The target is a peptidyl-prolyl cis-trans isomerase from Bacteroidota.

Target sequence: MKNIHLTFLFFGLLFFASCNKDDALSPTDQLKKDIQIIEEYLADNNLVADSTASGLRYIIDVEGTGNHPNLNDNVTIHYKGYYTDGEVFDQTTGSPRTFPLNNLIEGWKEGLQLFKKDGKGVLLIPSALGYGSRPPGGIRSNAVLIFDIEVVGF

Starting binder sequence: DDDDDDYDDLQFMFSAMILFYNKIEQVIELLKKGDFEEAKKLLEKIKKDFEEFLEELEERLEEREEKKRKRKKKQ

Computed backbone of the complex, before any changes:
């Protein structure tokens, strides 16, 4: 029970039964919900994405050149991370950022290995491959994450 | 099992540090552009998000301490 619920108490008395929608979903049911959210987003935006066995969806807009990175690489990327409603939660603002790939969220570990140098595209990430149900501050719980990606190098 | 929990906590911490570092970079860019009111608003949001991070971190620490106490009782 979160303290934010004081503002929901006067609404919560009216909507209490409907506020249980996301509570206690099994990992399998949460993944199914997240994939449905991604598919609806793709349809609403007239986008077609490829998928992987994990439930990750991806779009490669610019193939790039050379090899794919592996988990031992440091990857240099531009990115913009946002939710399905368009709210941005994280992005590069000038210079690209370099990260050790193996330290990143699971959706990036898998997804960035699908890109090549100078590749561009989109990752659509179910919450289990993102920040899950207990994210750091400033990230929505159980959120589908969408990233516009440019791999500068590795 | 304890190693998995420690790794999860380290990833949680690392993810948070990346997010805050990027937000600080955004503040610096706003200040360079002279967008001082937007820089102030972003700093206030960073502070709020950091408070939420600290609350989650504290909950994780309490969970680890409770696990240690339960393990000692079983031994």
């Amino acid at each position: 029970m979160k303290n934010i619920h004081l503002t929901f108490l006067f609404f919560g008395l009216l909507f209490f039964a409907s506020c249980n929608k996301d509570d206690a979903l099994s990992p399998t049911d949460q993944l199914k919900k997240d994939i449905q959210i991604i598919e609806e987003y793709l349809a609403d935006n007239n986008l077609v994405a490829d998928s992987t066995a994990s439930g990750l969806r991806y779009i490669i807009d610019v193939e790039g050149t050379g090899n794919h990175p592996n988990l031992n690489d440091n990857v240099t990327i531009h990115y913009k991370g946002y939710y399905t409603d368009g709210e941005v939660f994280d992005q590069t603002t000038g210079s690209p950022r370099t990260f050790p790939l193996n330290n990143l969220i699971e959706g990036w570990k898998e997804g960035l290995q699908l890109f090549k140098k100078d590749g561009k595209g989109v990752l659509l990430i179910p919450s289990a491959l993102g920040y899950g149900s207990r994210p750091p501050g400033g990230i929505r719980s159980n959120a589908v994450l969408i990233f516009d990606i440019e791999v500068v190098g590795f | 099992d304890d190693d998995d929990d420690d790794y999860d906590d380290l990833q949680f911490m690392f993810s948070a540090m990346i997010l805050f570092y990027n937000k600080i970079e955004q503040v610096i860019e706003l200040l360079k552009k002279g967008d001082f009111e937007e820089a102030k608003k972003l700093l206030e949001k960073i502070k709020k998000d950091f408070e939420e991070f600290l609350e989650e971190l504290e909950e994780r620490l309490e969970e680890r301490e409770e696990k240690k106490r339960k393990r000692k009782k079983k031994q």

All structures and outcomes here are predicted by a model and have not been verified by experiment.

## Positions 14 and 60

Changing the binder's Phe14→Met/Arg60→Gly improves predicted binding over the incumbent, the best design so far: agree or disagree? Disagree; it is predicted to bind far worse. In the starting design, Phe14 rests against target Asn103, and Arg60 hydrogen-bonds to the backbone of target Arg134. The variant has no reliable pose, and either change could be responsible.

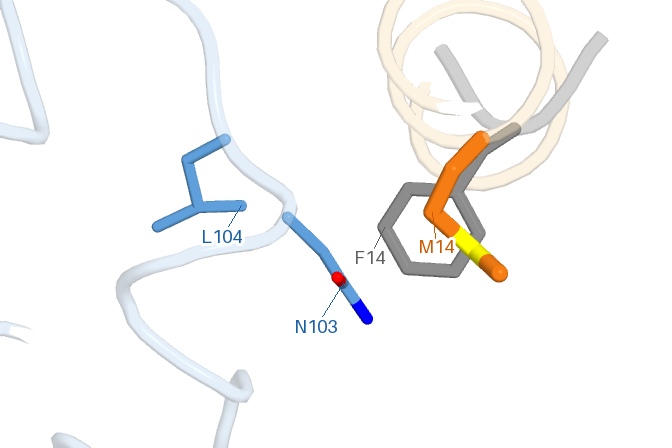
Phe14→Met near target Asn103 and Leu104, with the old side chain gray, the new one orange and target residues blue. The close-ups each come from a single predicted structure, whose polar contacts are dashed; some don't hold up in repeat predictions, and the text doesn't count them.

## Position 60

Is Arg60→Phe likely to gain or lose affinity? It is likely to lose a great deal, and the model cannot place it with confidence. Phenylalanine removes a positive charge near target Arg134, but its ring cannot donate a hydrogen bond. Arg60's bond to the target backbone seems to outweigh the repulsion.

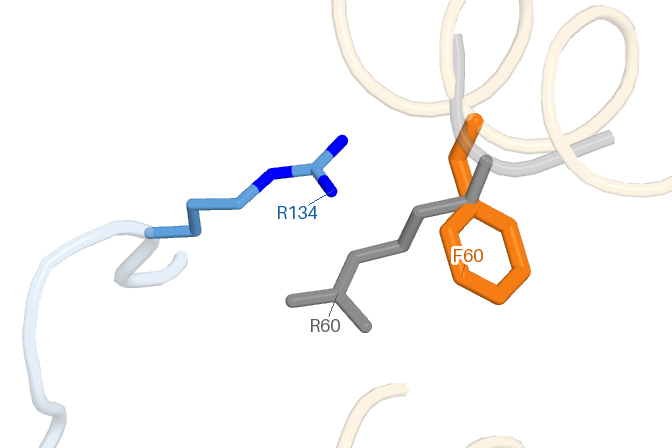
Arg60→Phe, overlaid on the incumbent's pose beside target Arg134.

## Position 56

Does Glu56→Ala sacrifice predicted binding strength? Yes, heavily. Glu56 lies along target Arg134 and forms a salt bridge with it. Alanine has neither the reach nor the charge, which probably explains why no dependable pose remains.

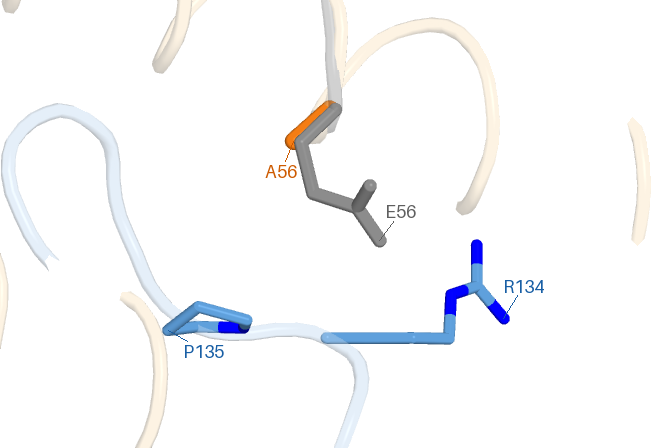
Glu56→Ala, overlaid on the incumbent's pose near target Arg134 and Pro135.

## Positions 60 and 63

Would you agree that Arg60→Trp/Glu63→Asn makes a better predicted binder? You should disagree; it fares far worse, with no settled pose. Both original residues hold target Arg134, Arg60 by its backbone and Glu63 through a salt bridge. A bulky ring and a short, neutral amide probably replace them poorly.

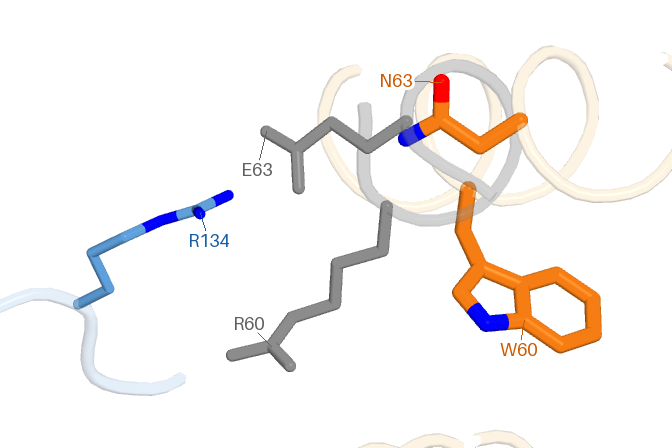
Arg60→Trp/Glu63→Asn beside target Arg134.

## Positions 14 and 29

Should we expect Phe14→Tyr/Glu29→Asn to raise or lower affinity? Neither; affinity probably holds. Tyrosine keeps an aromatic ring against target Asn103, and Asn29 only grazes target Thr93, as glutamate did. The binder's Glu59 gains a salt bridge to target Arg134 without a net benefit, so the starting design stays.

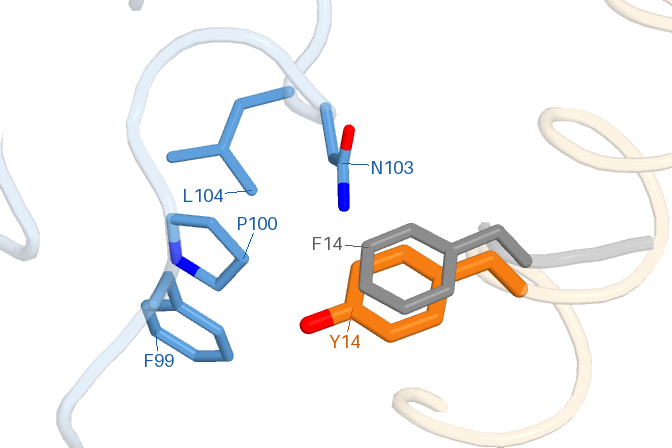
Phe14→Tyr among target Phe99, Pro100, Asn103 and Leu104.

## Positions 14, 19 and 49

Does Phe14→Tyr/Leu19→Ala/Asp49→Ser cost predicted strength? Yes, a great deal, and the pose becomes uncertain. In the incumbent, Leu19 nestles against target Asp90, Pro136 and Ile139, while Asp49 lies on target Gly137 and Gly138. Since Tyr14 was tolerated in the previous design, suspicion falls on the other changes, especially the space alanine would leave empty.

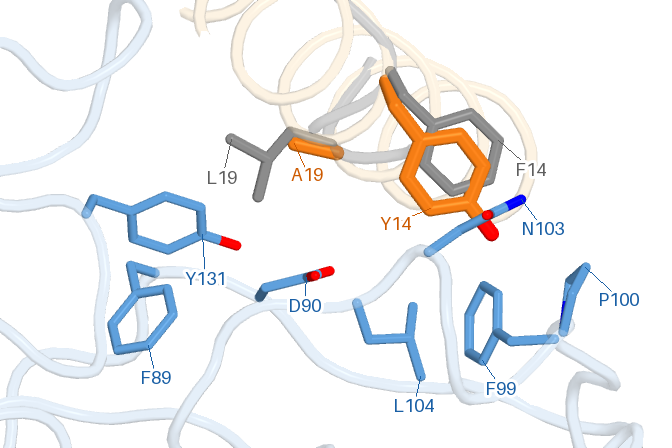
Leu19→Ala and Phe14→Tyr, overlaid on the incumbent's pose near target Asp90, Phe99, Asn103 and Tyr131.

## Position 16

Ala16→Gly is predicted to bind better than the incumbent: true or false? True, and it becomes the new incumbent. Either residue only brushes target Pro136, but the binder's Phe53 now packs against that proline, and its Tyr7 hydrogen-bonds to target Lys109. Glycine usually destabilizes a helix, yet removing the methyl group here may let the partners settle closer.

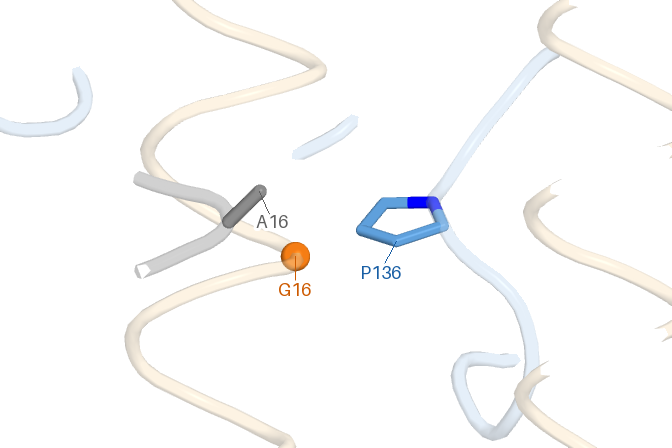
Ala16→Gly beside target Pro136.

## Positions 23, 60 and 66

Is affinity likely to rise or fall with Lys23→Glu/Arg60→Pro/Glu66→Asp? It is likely to fall sharply, and no convincing pose emerges. In the incumbent, Lys23 hardly reaches target Phe89 and Glu66 has no lasting contact. Proline is the main suspect, since it disrupts helices and cannot make Arg60's hydrogen bond to target Arg134.

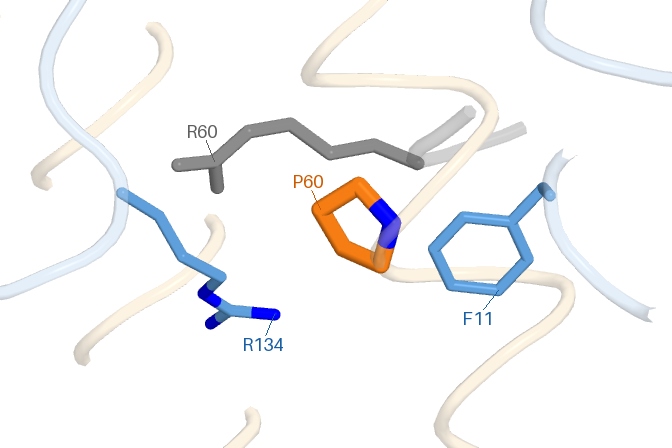
Arg60→Pro with target Arg134 and Phe11.

## Positions 2, 7 and 29

Does Asp2→Leu/Tyr7→Arg/Glu29→Met give up predicted strength? No, strength improves, and all three changes are kept. Position 2 has no stable target contact either way, and Arg7 loses tyrosine's hydrogen bond to target Lys109. However, Met29 packs against target Thr93, which glutamate only skimmed, and the binder's Phe14 gains target Pro100 and Leu104. Better nonpolar packing may explain the gain, though no single change can be credited.

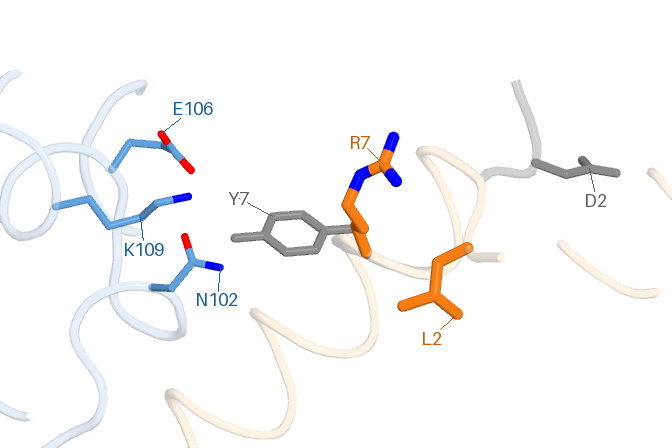
Tyr7→Arg and Asp2→Leu, with target Asn102, Glu106 and Lys109.

## Position 62

Glu62→Lys makes a better predicted binder: agree or disagree? Disagree; it is about equal and is not adopted. Neither side chain steadily engages the target, which is probably why reversing the charge matters so little.

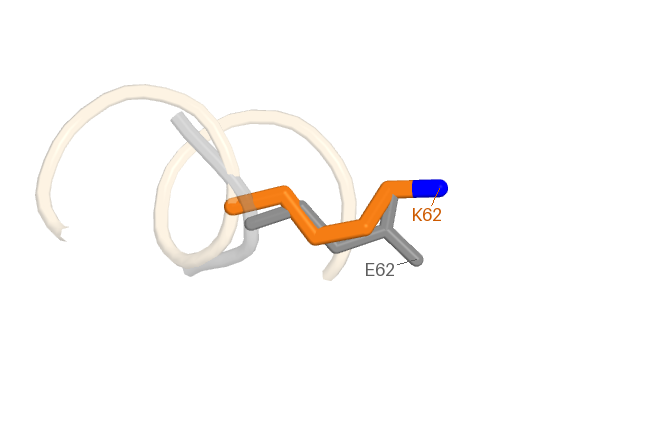
Glu62→Lys, with no target residue close enough to draw.

## Positions 12, 26 and 59

Would Phe12→Val/Gln26→Tyr/Glu59→Trp be expected to gain or lose affinity? It is expected to lose. Phe12 covers target Pro135 and Pro136, whereas valine reaches only Pro136. Tyr26 firms up a faint contact with target Thr93, and Trp59 stays as marginal to target Arg134 as glutamate was.

Elsewhere, Ile18 gains target Arg97, but Phe14, Leu19 and Asp49 lose target Pro100, Pro136 and Gly137, respectively. The smaller side chain at 12 may loosen the fit, although it is not tested alone here.

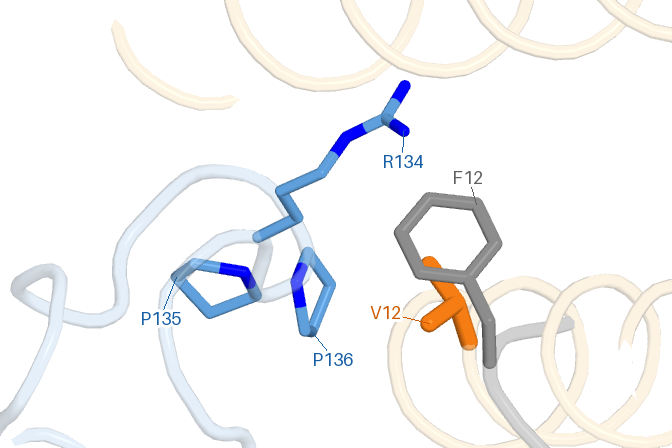
Phe12→Val near target Arg134, Pro135 and Pro136.

## Position 12

Does Phe12→Leu sacrifice modelled binding strength? Yes, it does. Leucine still touches target Pro135 and Pro136, and the binder's Glu59 gains a salt bridge to target Arg134, but its Phe14 slips off target Pro100. Proline rings stack well on aromatic faces, so being hydrophobic may not be enough here.

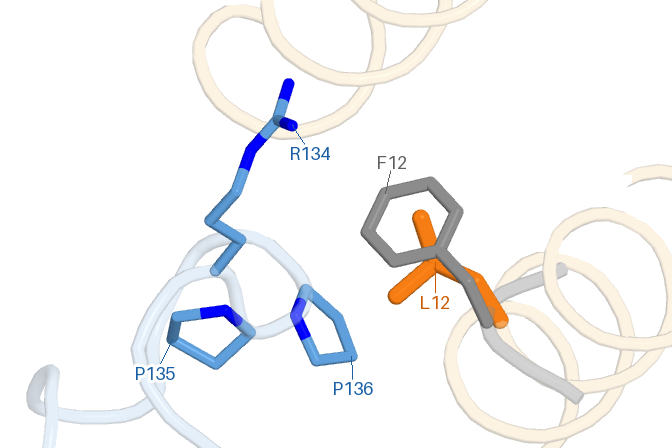
Phe12→Leu near target Arg134, Pro135 and Pro136.

## Positions 19, 29 and 45

Is it fair to call Leu19→Arg/Met29→Glu/Lys45→Asp a better predicted binder? No; it is far worse and finds no trustworthy pose. In the incumbent, Met29 packs against target Thr93 and Lys45 just brushes target Gly138. Earlier designs held a pose with Glu29, so a likelier culprit is the long, charged arginine where Leu19 meets target Pro136 and Ile139, even with target Asp90 nearby.

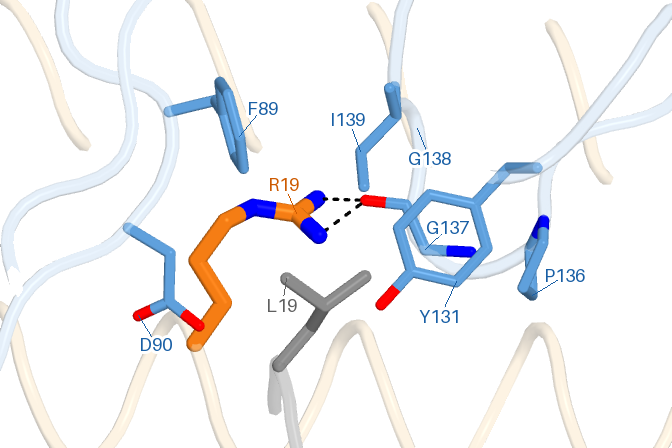
Leu19→Arg among target Phe89, Asp90, Tyr131, Pro136 and Ile139.

## Position 63

Is Glu63→Asp likely to gain or lose affinity? It is likely to lose. The salt bridge to target Arg134 survives, so the contacts do not explain the drop. Aspartate's shorter reach or weaker preference for helices may contribute.

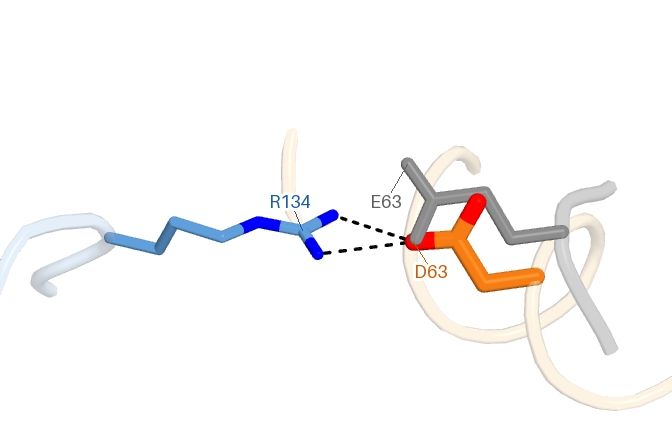
Glu63→Asp beside target Arg134.

## Position 56 again

Does Glu56→Ser come at a cost in predicted strength? Yes, a large one. Serine loses both the packing and the salt bridge with target Arg134, leaving a glancing touch on target Pro135. Together with the alanine result, this suggests that the position needs length and negative charge, which a small polar group cannot supply.

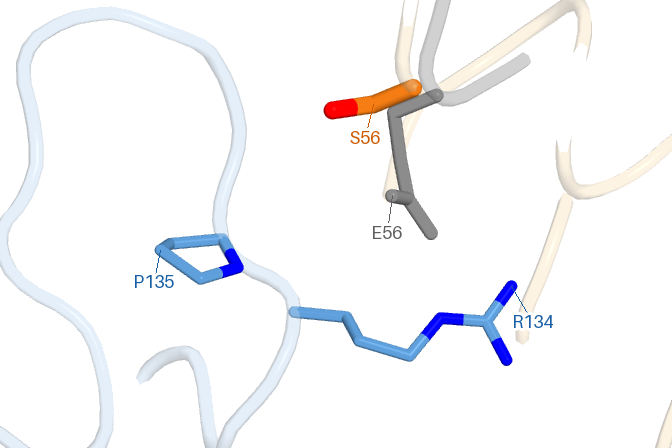
Glu56→Ser near target Arg134 and Pro135.

## Position 53

Phe53→Leu is predicted to outbind the incumbent: true or false? False; it is predicted to bind worse. Phe53 packs against target Pro136, while leucine only skims Pro136 and Gly137, and the binder's Phe14 loses target Pro100. As at position 12, a broad ring seems the better partner for proline.

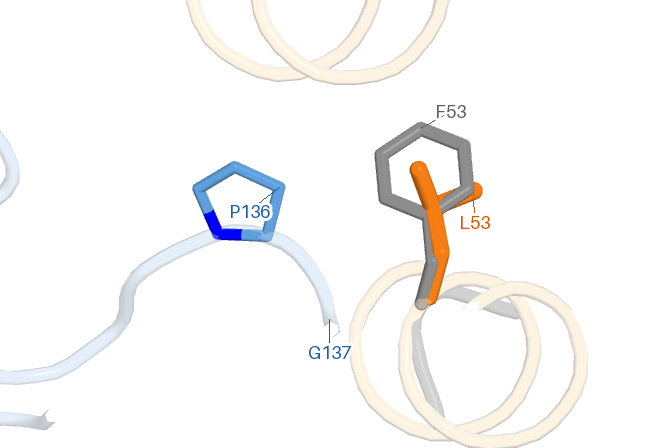
Phe53→Leu near target Pro136 and Gly137.

## Positions 13 and 17

Should Met13→Ile/Met17→Gln be expected to raise or lower affinity? It is expected to raise it, and both changes are kept. Neither position has a steady target contact before or after, but the binder's Gln11 gains packing against target Ile105. The effect is presumably indirect, perhaps a small adjustment of the first helix, and cannot be assigned to either change alone.

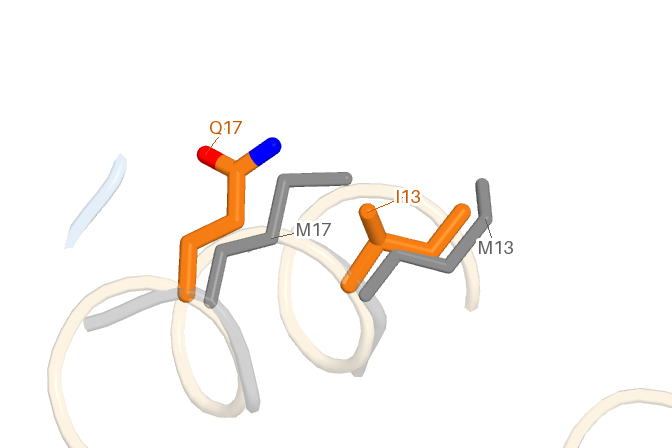
Met13→Ile/Met17→Gln, with no target residue close enough to draw.

## Position 12 again

Does Phe12→Ile sacrifice predicted strength? Yes. Like valine, isoleucine keeps target Pro136 but misses Pro135. The binder's Gln11 also loses its packing on target Ile105 and its hydrogen bond to target Glu106. Every aliphatic replacement tried here falls short, which points to the value of the aromatic ring.

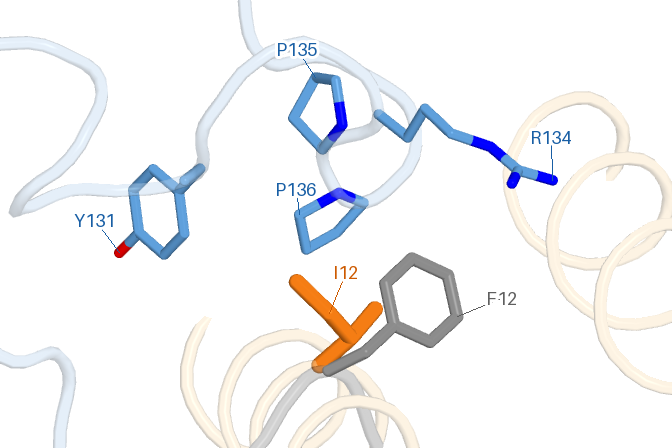
Phe12→Ile near target Tyr131, Arg134, Pro135 and Pro136.

## What the predictions favor

The best design carries Asp2→Leu/Tyr7→Arg/Met13→Ile/Ala16→Gly/Met17→Gln/Glu29→Met. It is predicted to bind far better than the start, with a confidently modelled interface.

Final binder sequence: DLDDDDRDDLQFIFSGQILFYNKIEQVIMLLKKGDFEEAKKLLEKIKKDFEEFLEELEERLEEREEKKRKRKKKQ

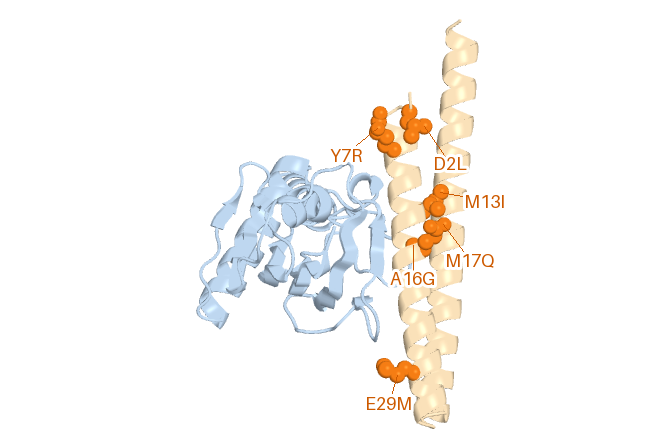
The final complex, with the target pale blue, the binder pale orange and side chains that differ from the start as orange spheres.

The predictions favor close packing around the target's Pro135–Ile139 loop, with aromatic rings at binder positions 12 and 53 and glycine at 16. Leu19 and Asp49 also sit against this loop, though neither is changed alone. At target Arg134, they favor long charged side chains: Glu56 and Glu63 for salt bridges, and Arg60 for the backbone hydrogen bond.

The binder's first helix supplies the rest. Phe14 meets target Phe99, Asn103 and Leu104, and tyrosine appears tolerable in its place. Gln11 engages target Leu104, Ile105 and Glu106, while Asn22 hydrogen-bonds to target Tyr79, Asp90, Gln91 and Arg97. Ser15, Ile18 and Tyr21 rest on target Tyr131, Phe99 and Arg97, respectively. Apart from Phe14, none of these is varied, so their importance is inferred from contacts.

The predictions argue against aliphatic replacements at binder positions 12 and 53, shorter side chains at 56 and 63, giving up Arg60, and probably a small or charged residue at 19. They favor keeping those main contacts intact and adjusting the positions around them.